The target is a carboxymuconolactone decarboxylase-like domain-containing protein from Pseudomonadota. Its site is a helical surface that mixes nonpolar and charged side chains.

Target sequence: MSRLSALPIDALPDDLKAIMMAGEDIMGFTPNDGLIMARSPEMLKAFLGLVQSIYQPSALDNDLKKLLGLMTSSASGCQYCQAHTQYGALKHGITEQKIAAIWEYQTSDLFSPAEREALDVARNAALVPNAVTDAQIERLKSHFSEVQIVEIVGVISLFGFLNRWNATFKTDIEAAPAMASKKFTSAT

Starting minibinder, 65 residues: RREFTPRQLESLREARRLAKERFGDNPDSIEFFMLMVKGWLRHEGKISSEQIERFIESFVEIFMR

The two are predicted to dock like this:
């Protein structure tokens, strides 16, 4: 159970209500992490501006943005963010097979060499202390422009914030991400 | 998927017109704005022109810096 409750939609000011209600049309629900953050309206607005800036079409491939969120969230152990990134990857069109294989990125043929290097940075960046090496960044440069590298680290850092936020609040996982995550949870 | 009433469609046309007036004919921004207004309108049932105008200013501040 969440340590702070999601605010009801009707408690939100009009602008946040409009923004958060877009989630119903896009995802099929209003995200609980945003409804907790809505207690601080200016923080939520600033954060949503950053999210939009990262996910709008850009130099970095949107498939990779989804995979980076999934890897970062999996490596950090954030259950809410893992369920959400699994759900988001599915809705984006990434196959169940590729999502299920995320921890096998170094050996699975489902991942390109460029994807492997980016995911390896995401995995190491999720560690405390941060385990990203100079060699990893040099290999990243062989696959990505400097703008793309900034965007890779931007996605990783966005999920660093969200992983810490949602693990701290134990944010309740909405029905749709919870159902999607069952496809990837081992019974044993 | 719920269809909009004639009054709601009128509100959507007004919202689109006001958005174009405020931040220009940027199709991606208009479409993103309209997605939010549609969800908001479905939830509320109705929204006034004054509410739309206030949201346009917030939208610009948050997403169009």
């Amino acid at each position: 159970m969440s340590r702070l409750s999601a605010l009801p939609i009707d408690a939100l000011p009009d602008d946040l209500k409009a923004i958060m209600m877009a989630g119903e049309d896009i995802m099929g629900f209003t995200p609980n992490d945003g409804l907790i953050m809505a207690r601080s309206p200016e923080m939520l607005k600033a954060f949503l501006g950053l999210v939009q800036s990262i996910y709008q079409p850009s130099a970095l491939d949107n498939d990779l943005k989804k995979l980076l969120g999934l890897m970062t969230s999996s490596a950090s152990g954030c259950q809410y963010c893992q369920a959400h990134t699994q759900y988001g990857a599915l809705k984006h069109g990434i196959t169940e097979q590729k999502i299920a294989a995320i921890w096998e990125y170094q050996t699975s043929d489902l991942f390109s060499p460029a994807e492997r290097e980016a995911l390896d940075v995401a995995r190491n960046a999720a560690l405390v202390p941060n385990a990203v090496t100079d060699a990893q960044i040099e290999r990243l440069k062989s696959h990505f422009s400097e703008v793309q590298i900034v965007e890779i680290v931007g996605v990783i850092s966005l999920f660093g914030f969200l992983n810490r936020w949602n693990a701290t609040f134990k944010t309740d996982i909405e029905a749709a991400p919870a159902m999607a995550s069952k496809k990837f949870t081992s019974a044993t | 998927r719920r269809e909009f009433t004639p009054r709601q469609l009128e509100s959507l046309r007004e919202a689109r017109r006001l958005a174009k007036e405020r931040f220009g004919d940027n199709p991606d921004s208009i479409e993103f704005f309209m997605l939010m207004v549609k969800g908001w309108l479905r939830h509320e049932g109705k929204i006034s022109s004054e509410q739309i105008e206030r949201f346009i200013e917030s939208f610009v501040e948050i997403f169009m810096r």

Binder helices 2 and 3 cover the target's nonpolar A18, I19, M21 and L48 and meet its charged D14, D15, K17 and D25. Every mutation is in the binder. All structures and binding effects here are computed, with nothing measured.

## Candidate 1

Is predicted binding gained or reduced with M36F, G39K and I62H? Greatly reduced. Originally, binder M36 rests on target I19, binder I62 on target K45, and binder G39 grazes target M21 and D25. The variant cannot be placed reliably; crowding at binder positions 36 and 39 is one possible cause.

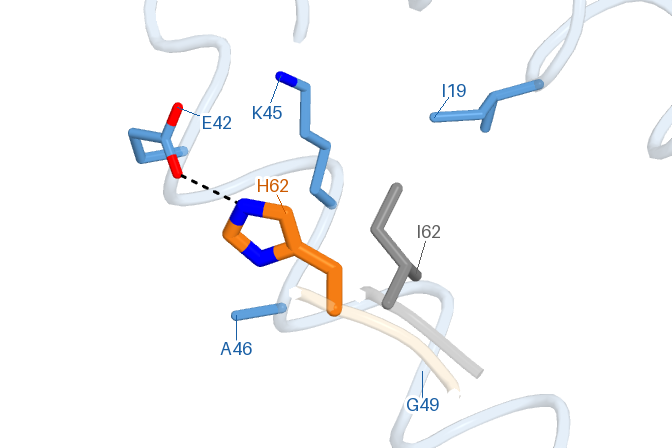
I62H near target I19, E42 and K45, with the old side chain gray, the new one orange and target residues blue. Throughout, dashed lines are the polar contacts of just the one model drawn; a bond that most other predictions lack is treated as absent in the text.

## Candidate 2

Up, down, or flat: modelled binding after K20R and M36I? Down. Isoleucine keeps methionine's contact with target I19 and adds A18 and A22, while binder position 20 stays off the interface. Binder H43 loses target I9, and binder E61 approaches the like-charged target E42, which may offset the added packing.

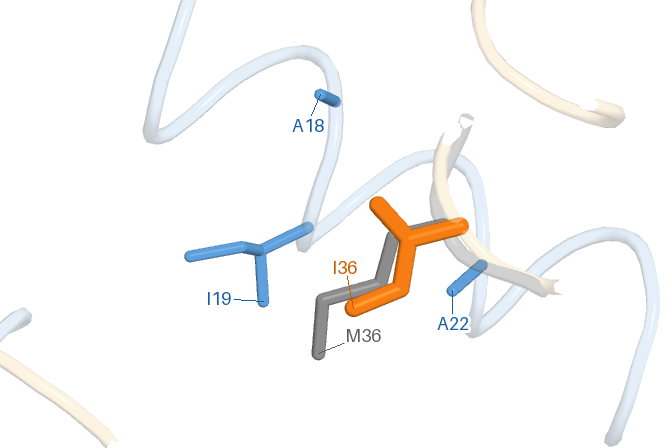
M36I beside target A18, I19 and A22.

## Candidate 3

Can you tell whether L35D, W40I and R54V improve or worsen predicted binding? They worsen it sharply. No dependable complex emerges. Aspartate may repel target D25, which leucine lay against, and isoleucine probably cannot span target D14, K17 and A18 as tryptophan did. Binder R54 only brushed target D14.

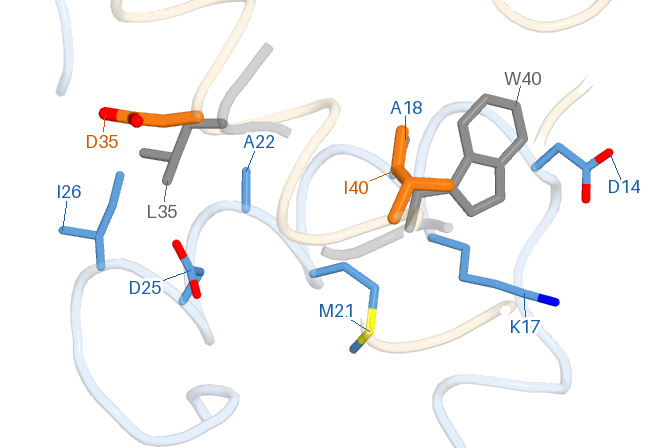
W40I and L35D with target D14, K17, A18, D25 and I26.

## Candidate 4

Is computed binding better after Q51N, F55I and S58K, or not? No, it is far worse. Binder Q51 and S58 originally hydrogen-bond to target D14 and D15 respectively, and binder F55 covers target D15, A18 and I19. The replacements may disrupt that arrangement, though their own contacts are uncertain.

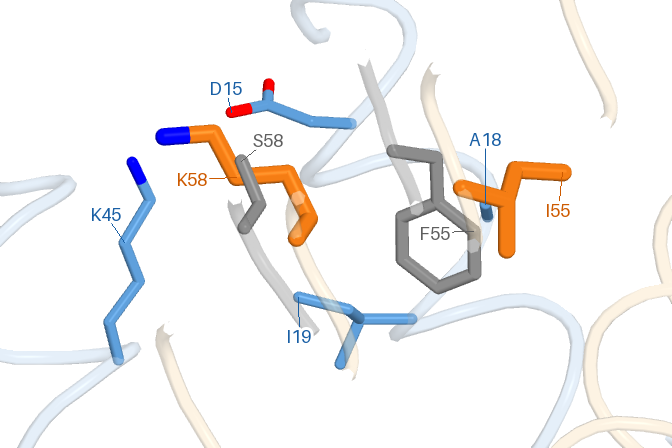
F55I and S58K with target D15, A18, I19 and K45.

## Candidate 5

Is modelled binding gained or reduced with F32Q, F55W and F63N? Much reduced. The model finds no convincing fit. Binder F63 had nestled against target I19, L48, G49 and Q52, a largely nonpolar patch that probably suits asparagine poorly. The other mutations remove a ring beside target Q52 and enlarge one over A18.

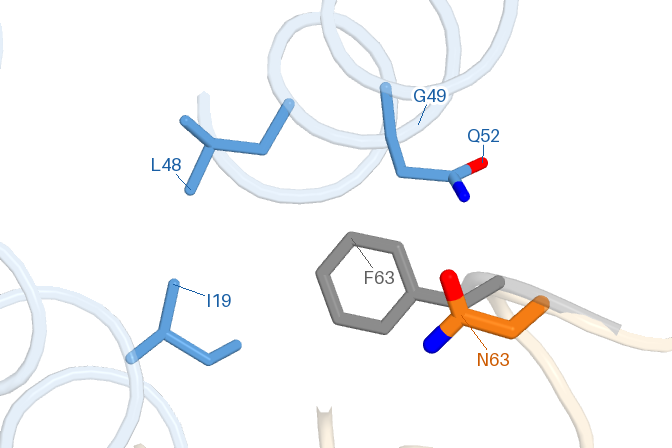
F63N, overlaid on the earlier design's pose, with target I19, L48, G49 and Q52.

## Candidate 6

Up, down, or flat: predicted binding after E44P, F55Y and S58T? Far down. The binder's placement becomes unclear. Proline removes the charge that paired with target K17 and may distort binder helix 2, while the added hydroxyl and methyl groups could fit awkwardly near target D15.

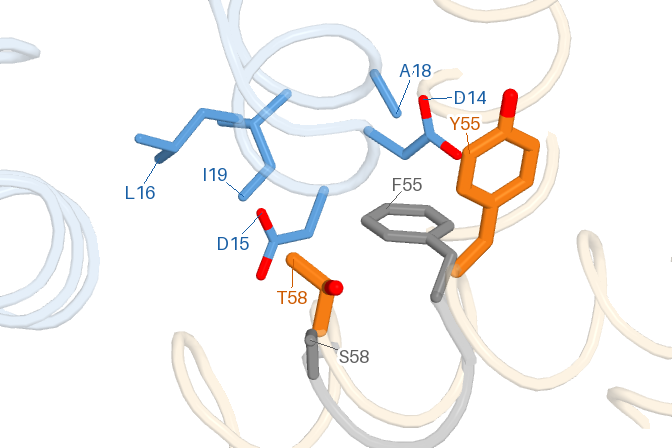
F55Y and S58T, overlaid on the earlier design's pose, with target D14, D15, A18 and I19.

## Candidate 7

Can you tell whether E3P and D28R improve or worsen computed binding? They worsen it greatly. Neither original residue touches the target consistently, and the variant has no trustworthy bound structure, so contacts do not explain the loss.

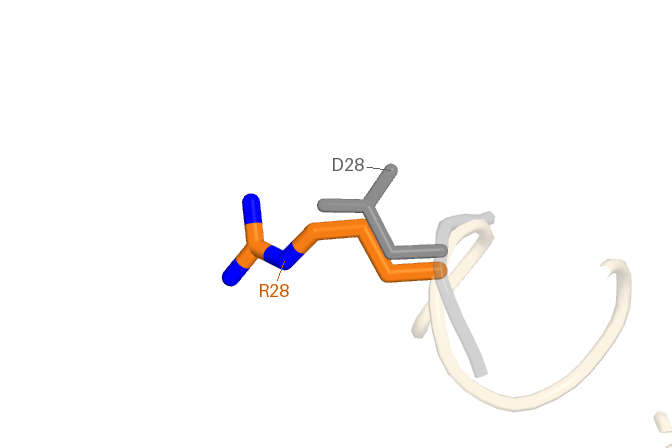
D28R, overlaid on the earlier design's pose, with no target residue near enough to draw.

## Candidate 8

Is predicted binding better after F32M and H43R, or not? No, it is much worse. Methionine touches target Q52 as phenylalanine did. Arginine keeps histidine's packing against target I9 and M21 and turns its hydrogen bond with target D10 into a salt bridge. These reasonable-looking contacts leave the drop unexplained.

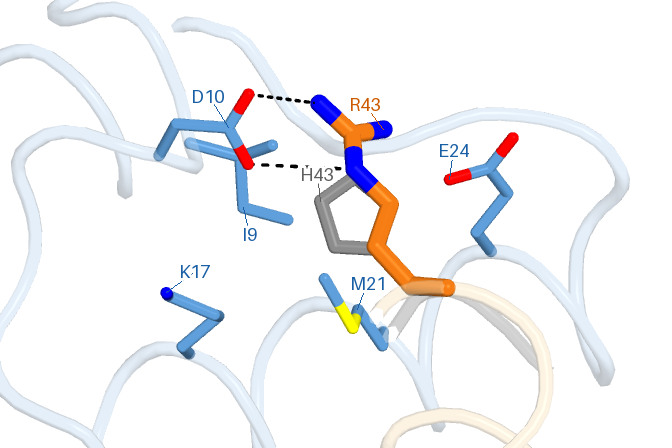
H43R among target I9, D10 and M21.

## Candidate 9

Is computed binding gained or reduced with W40N and S58D? Heavily reduced. Asparagine gives up tryptophan's broad surface over target D14, K17 and A18, and aspartate puts a negative charge where serine hydrogen-bonded to the acidic target D15. Either could explain why the binder finds no clear position.

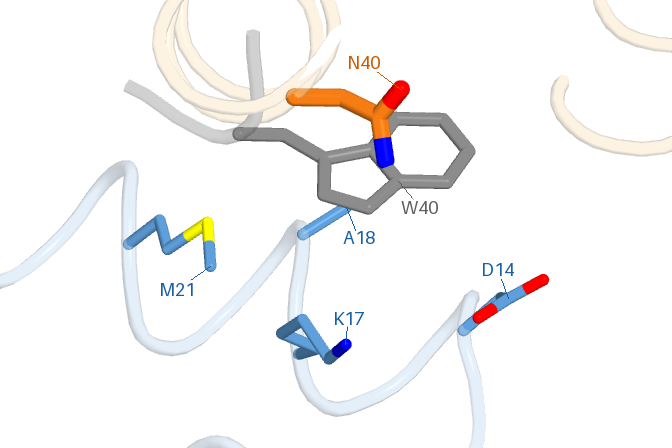
W40N beside target D14, K17, A18 and M21.

## Candidate 10

Up, down, or flat: modelled binding after L35Y, E44D and F55L? Steeply down. The new contacts cannot be trusted. Tyrosine may crowd target D25 and I26, aspartate may fall short of target K17, and leucine offers less surface to target A18 and I19.

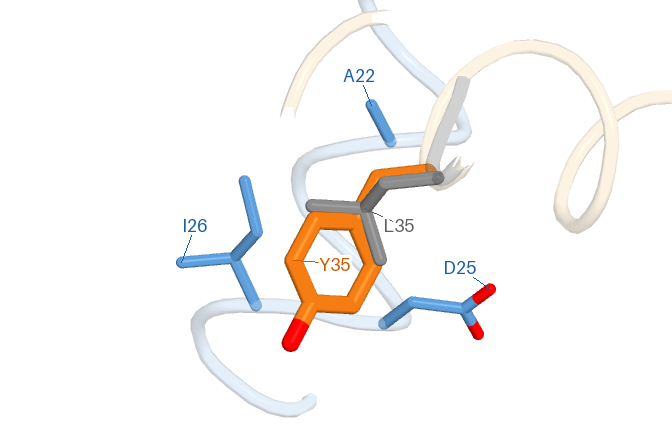
L35Y beside target A22, D25 and I26.

## Candidate 11

Can you tell whether W40Y and F63I improve or worsen predicted binding? They worsen it severely. Both shrink an aromatic residue, one formerly against target D14, K17 and A18, the other against the patch around target L48. No reliable complex results, suggesting that size and shape matter at one or both positions.

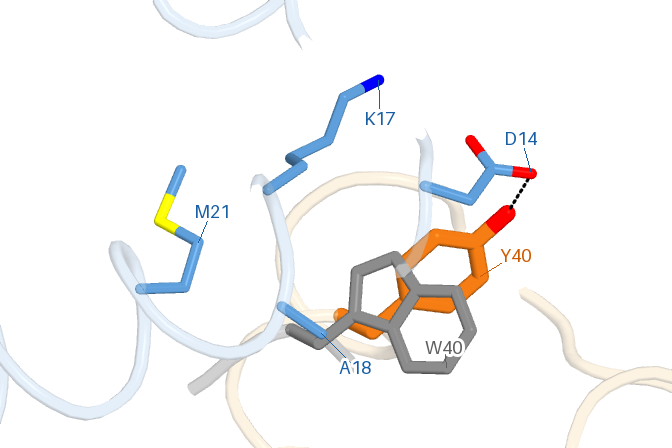
W40Y beside target D14, K17, A18 and M21.

## Candidate 12

Is modelled binding better after R1H, F32M and G39A, or not? Better, yes. Where glycine only skimmed the surface, alanine sits against target M21 and A22. Binder M32 retains the contact with target Q52, and binder H1 makes no lasting contact. Elsewhere, binder F55 trades target I19 for D14, and binder Q51 loses its hydrogen bond.

Alanine plausibly fills a small gap and steadies the helix, although its effect is not isolated. All three mutations carry forward, and this candidate replaces the starting design as the running best.

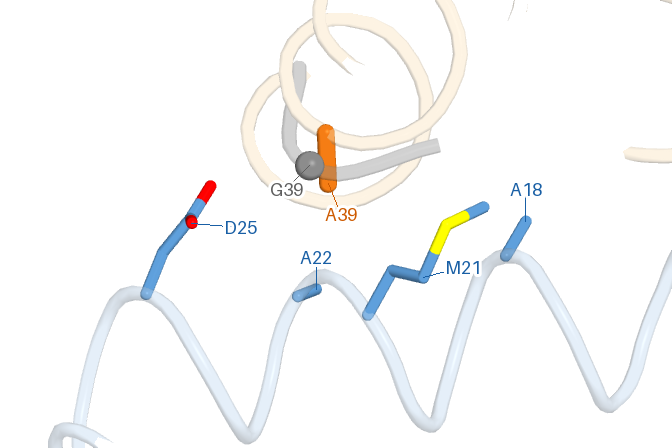
G39A facing target A18, M21, A22 and D25.

## Candidate 13

Is predicted binding gained or reduced with W40Y and E61A? Greatly reduced. Tyrosine hydrogen-bonds to target D14 but gives up tryptophan's packing against target K17 and M21. Contacts with target Q52 and L48 are also lost by binder M32 and F63 respectively. The lost packing seems to outweigh any relief from removing an acid near target E42.

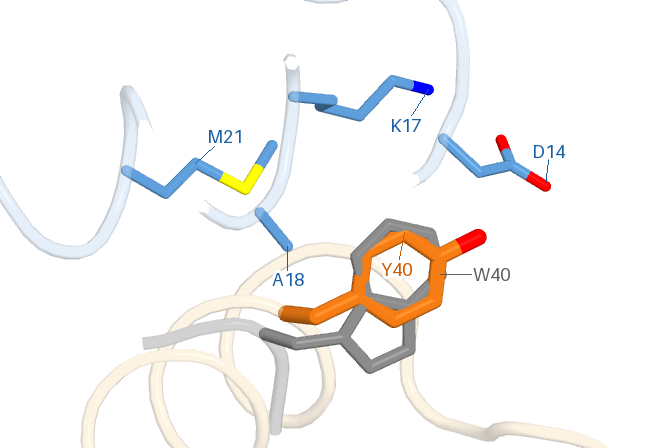
W40Y with target D14, K17, A18 and M21.

## Candidate 14

Up, down, or flat: computed binding after K20R and M36I on the running best? Down. Isoleucine exchanges methionine's contact with target D15 for A22, and binder R20 has no steady partner on the target. Binder W40 slips off target K17 and binder I62 off target L48, perhaps costing more than binder Q51's restored hydrogen bond returns.

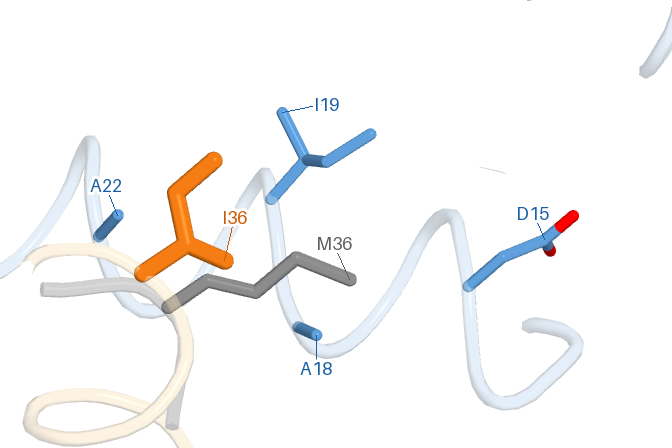
M36I with target D15, A18, I19 and A22.

## Candidate 15

Can you tell whether M36I and H43R improve or worsen modelled binding? They improve it. Isoleucine again lies against target A18, I19 and A22. Arginine keeps histidine's contact with target M21 and adds a salt bridge to target D25.

In candidate 8 this arginine paired with target D10, so its value may depend on its partner and surroundings. Neither mutation is tested alone, and both pass into the new running best.

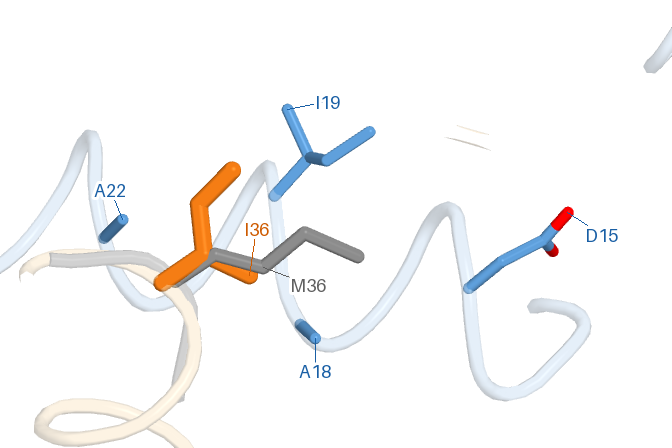
M36I facing target D15, A18, I19 and A22.

## Candidate 16

Is predicted binding better after A39M and W40Y, or not? No, it is far worse. Methionine touches target A22 and D25 instead of M21 and A22, and tyrosine trades target K17 for M21. Binder R42 and R43 lose their salt bridges to target D25, possibly because methionine intrudes. New bridges to target D10 and D14 apparently do not compensate.

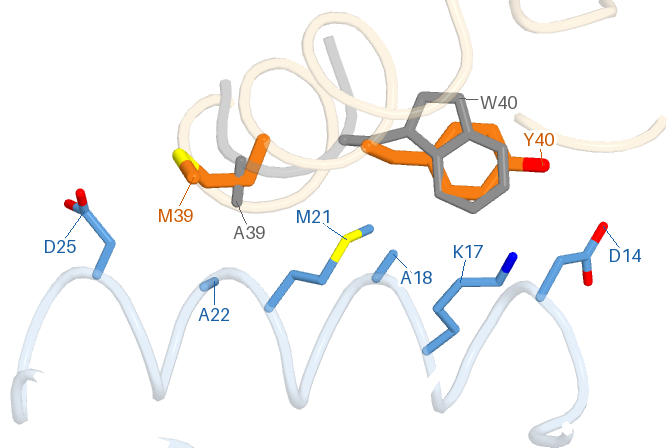
W40Y and A39M with target K17, A18, M21, A22 and D25.

## Candidate 17

Is computed binding gained or reduced with E44D and F55Q? Sharply reduced. The model cannot settle on a complex. The shorter acid may miss target K17, and polar glutamine is probably a poor substitute for a ring lying across target D14, D15 and A18.

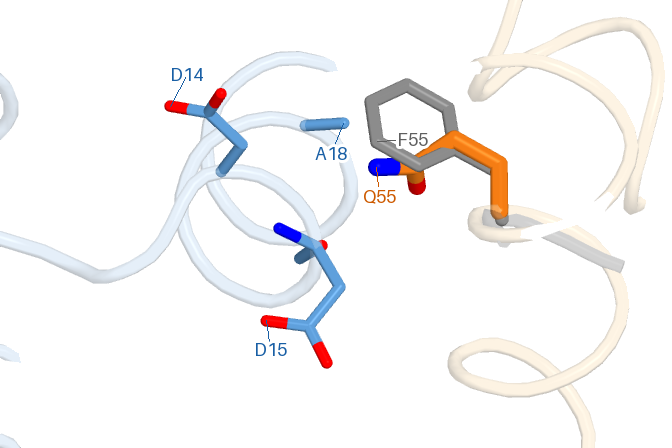
F55Q, overlaid on the earlier design's pose, with target D14, D15 and A18.

## What the target wants

The overall best is candidate 15, which carries R1H, F32M, M36I, G39A and H43R. It is predicted to bind far better than the start, with a confidently modelled interface.

Final sequence: HREFTPRQLESLREARRLAKERFGDNPDSIEMFMLIVKAWLRREGKISSEQIERFIESFVEIFMR

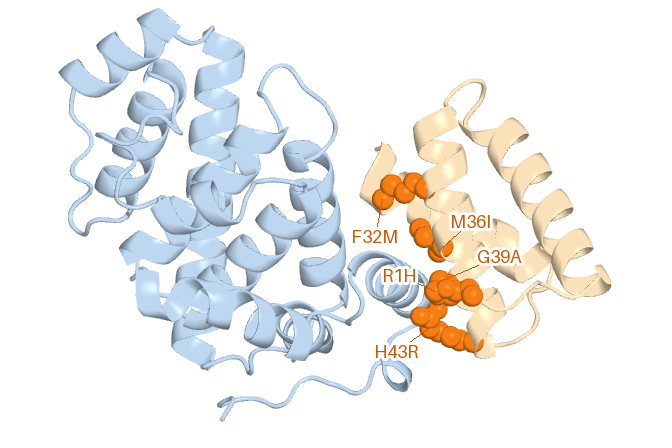
The final complex, with the target pale blue, the binder pale orange and side chains that differ from the start as orange spheres.

The predictions favor a closely fitted nonpolar centre, with binder I36 and a small A39 covering target A18, I19, M21 and A22. Around it they favor aromatic rings: binder W40 over target D14, K17 and A18, binder F55 over target D14, D15 and A18, and binder F63 against target I19, L48 and Q52. Every candidate replacing one of these rings fares far worse, though always alongside other mutations.

At the edges, the preferred model pairs binder R42 and R43 with target D25, binder E44 with target K17, and the hydroxyl of binder S58 with target D15. Binder I36 and R43 are favored together in a design that has A39, yet each also appears in losing combinations.

The predictions argue against long side chains at binder position 39, smaller or more polar replacements for the three rings, and new acids facing target D15 or D25.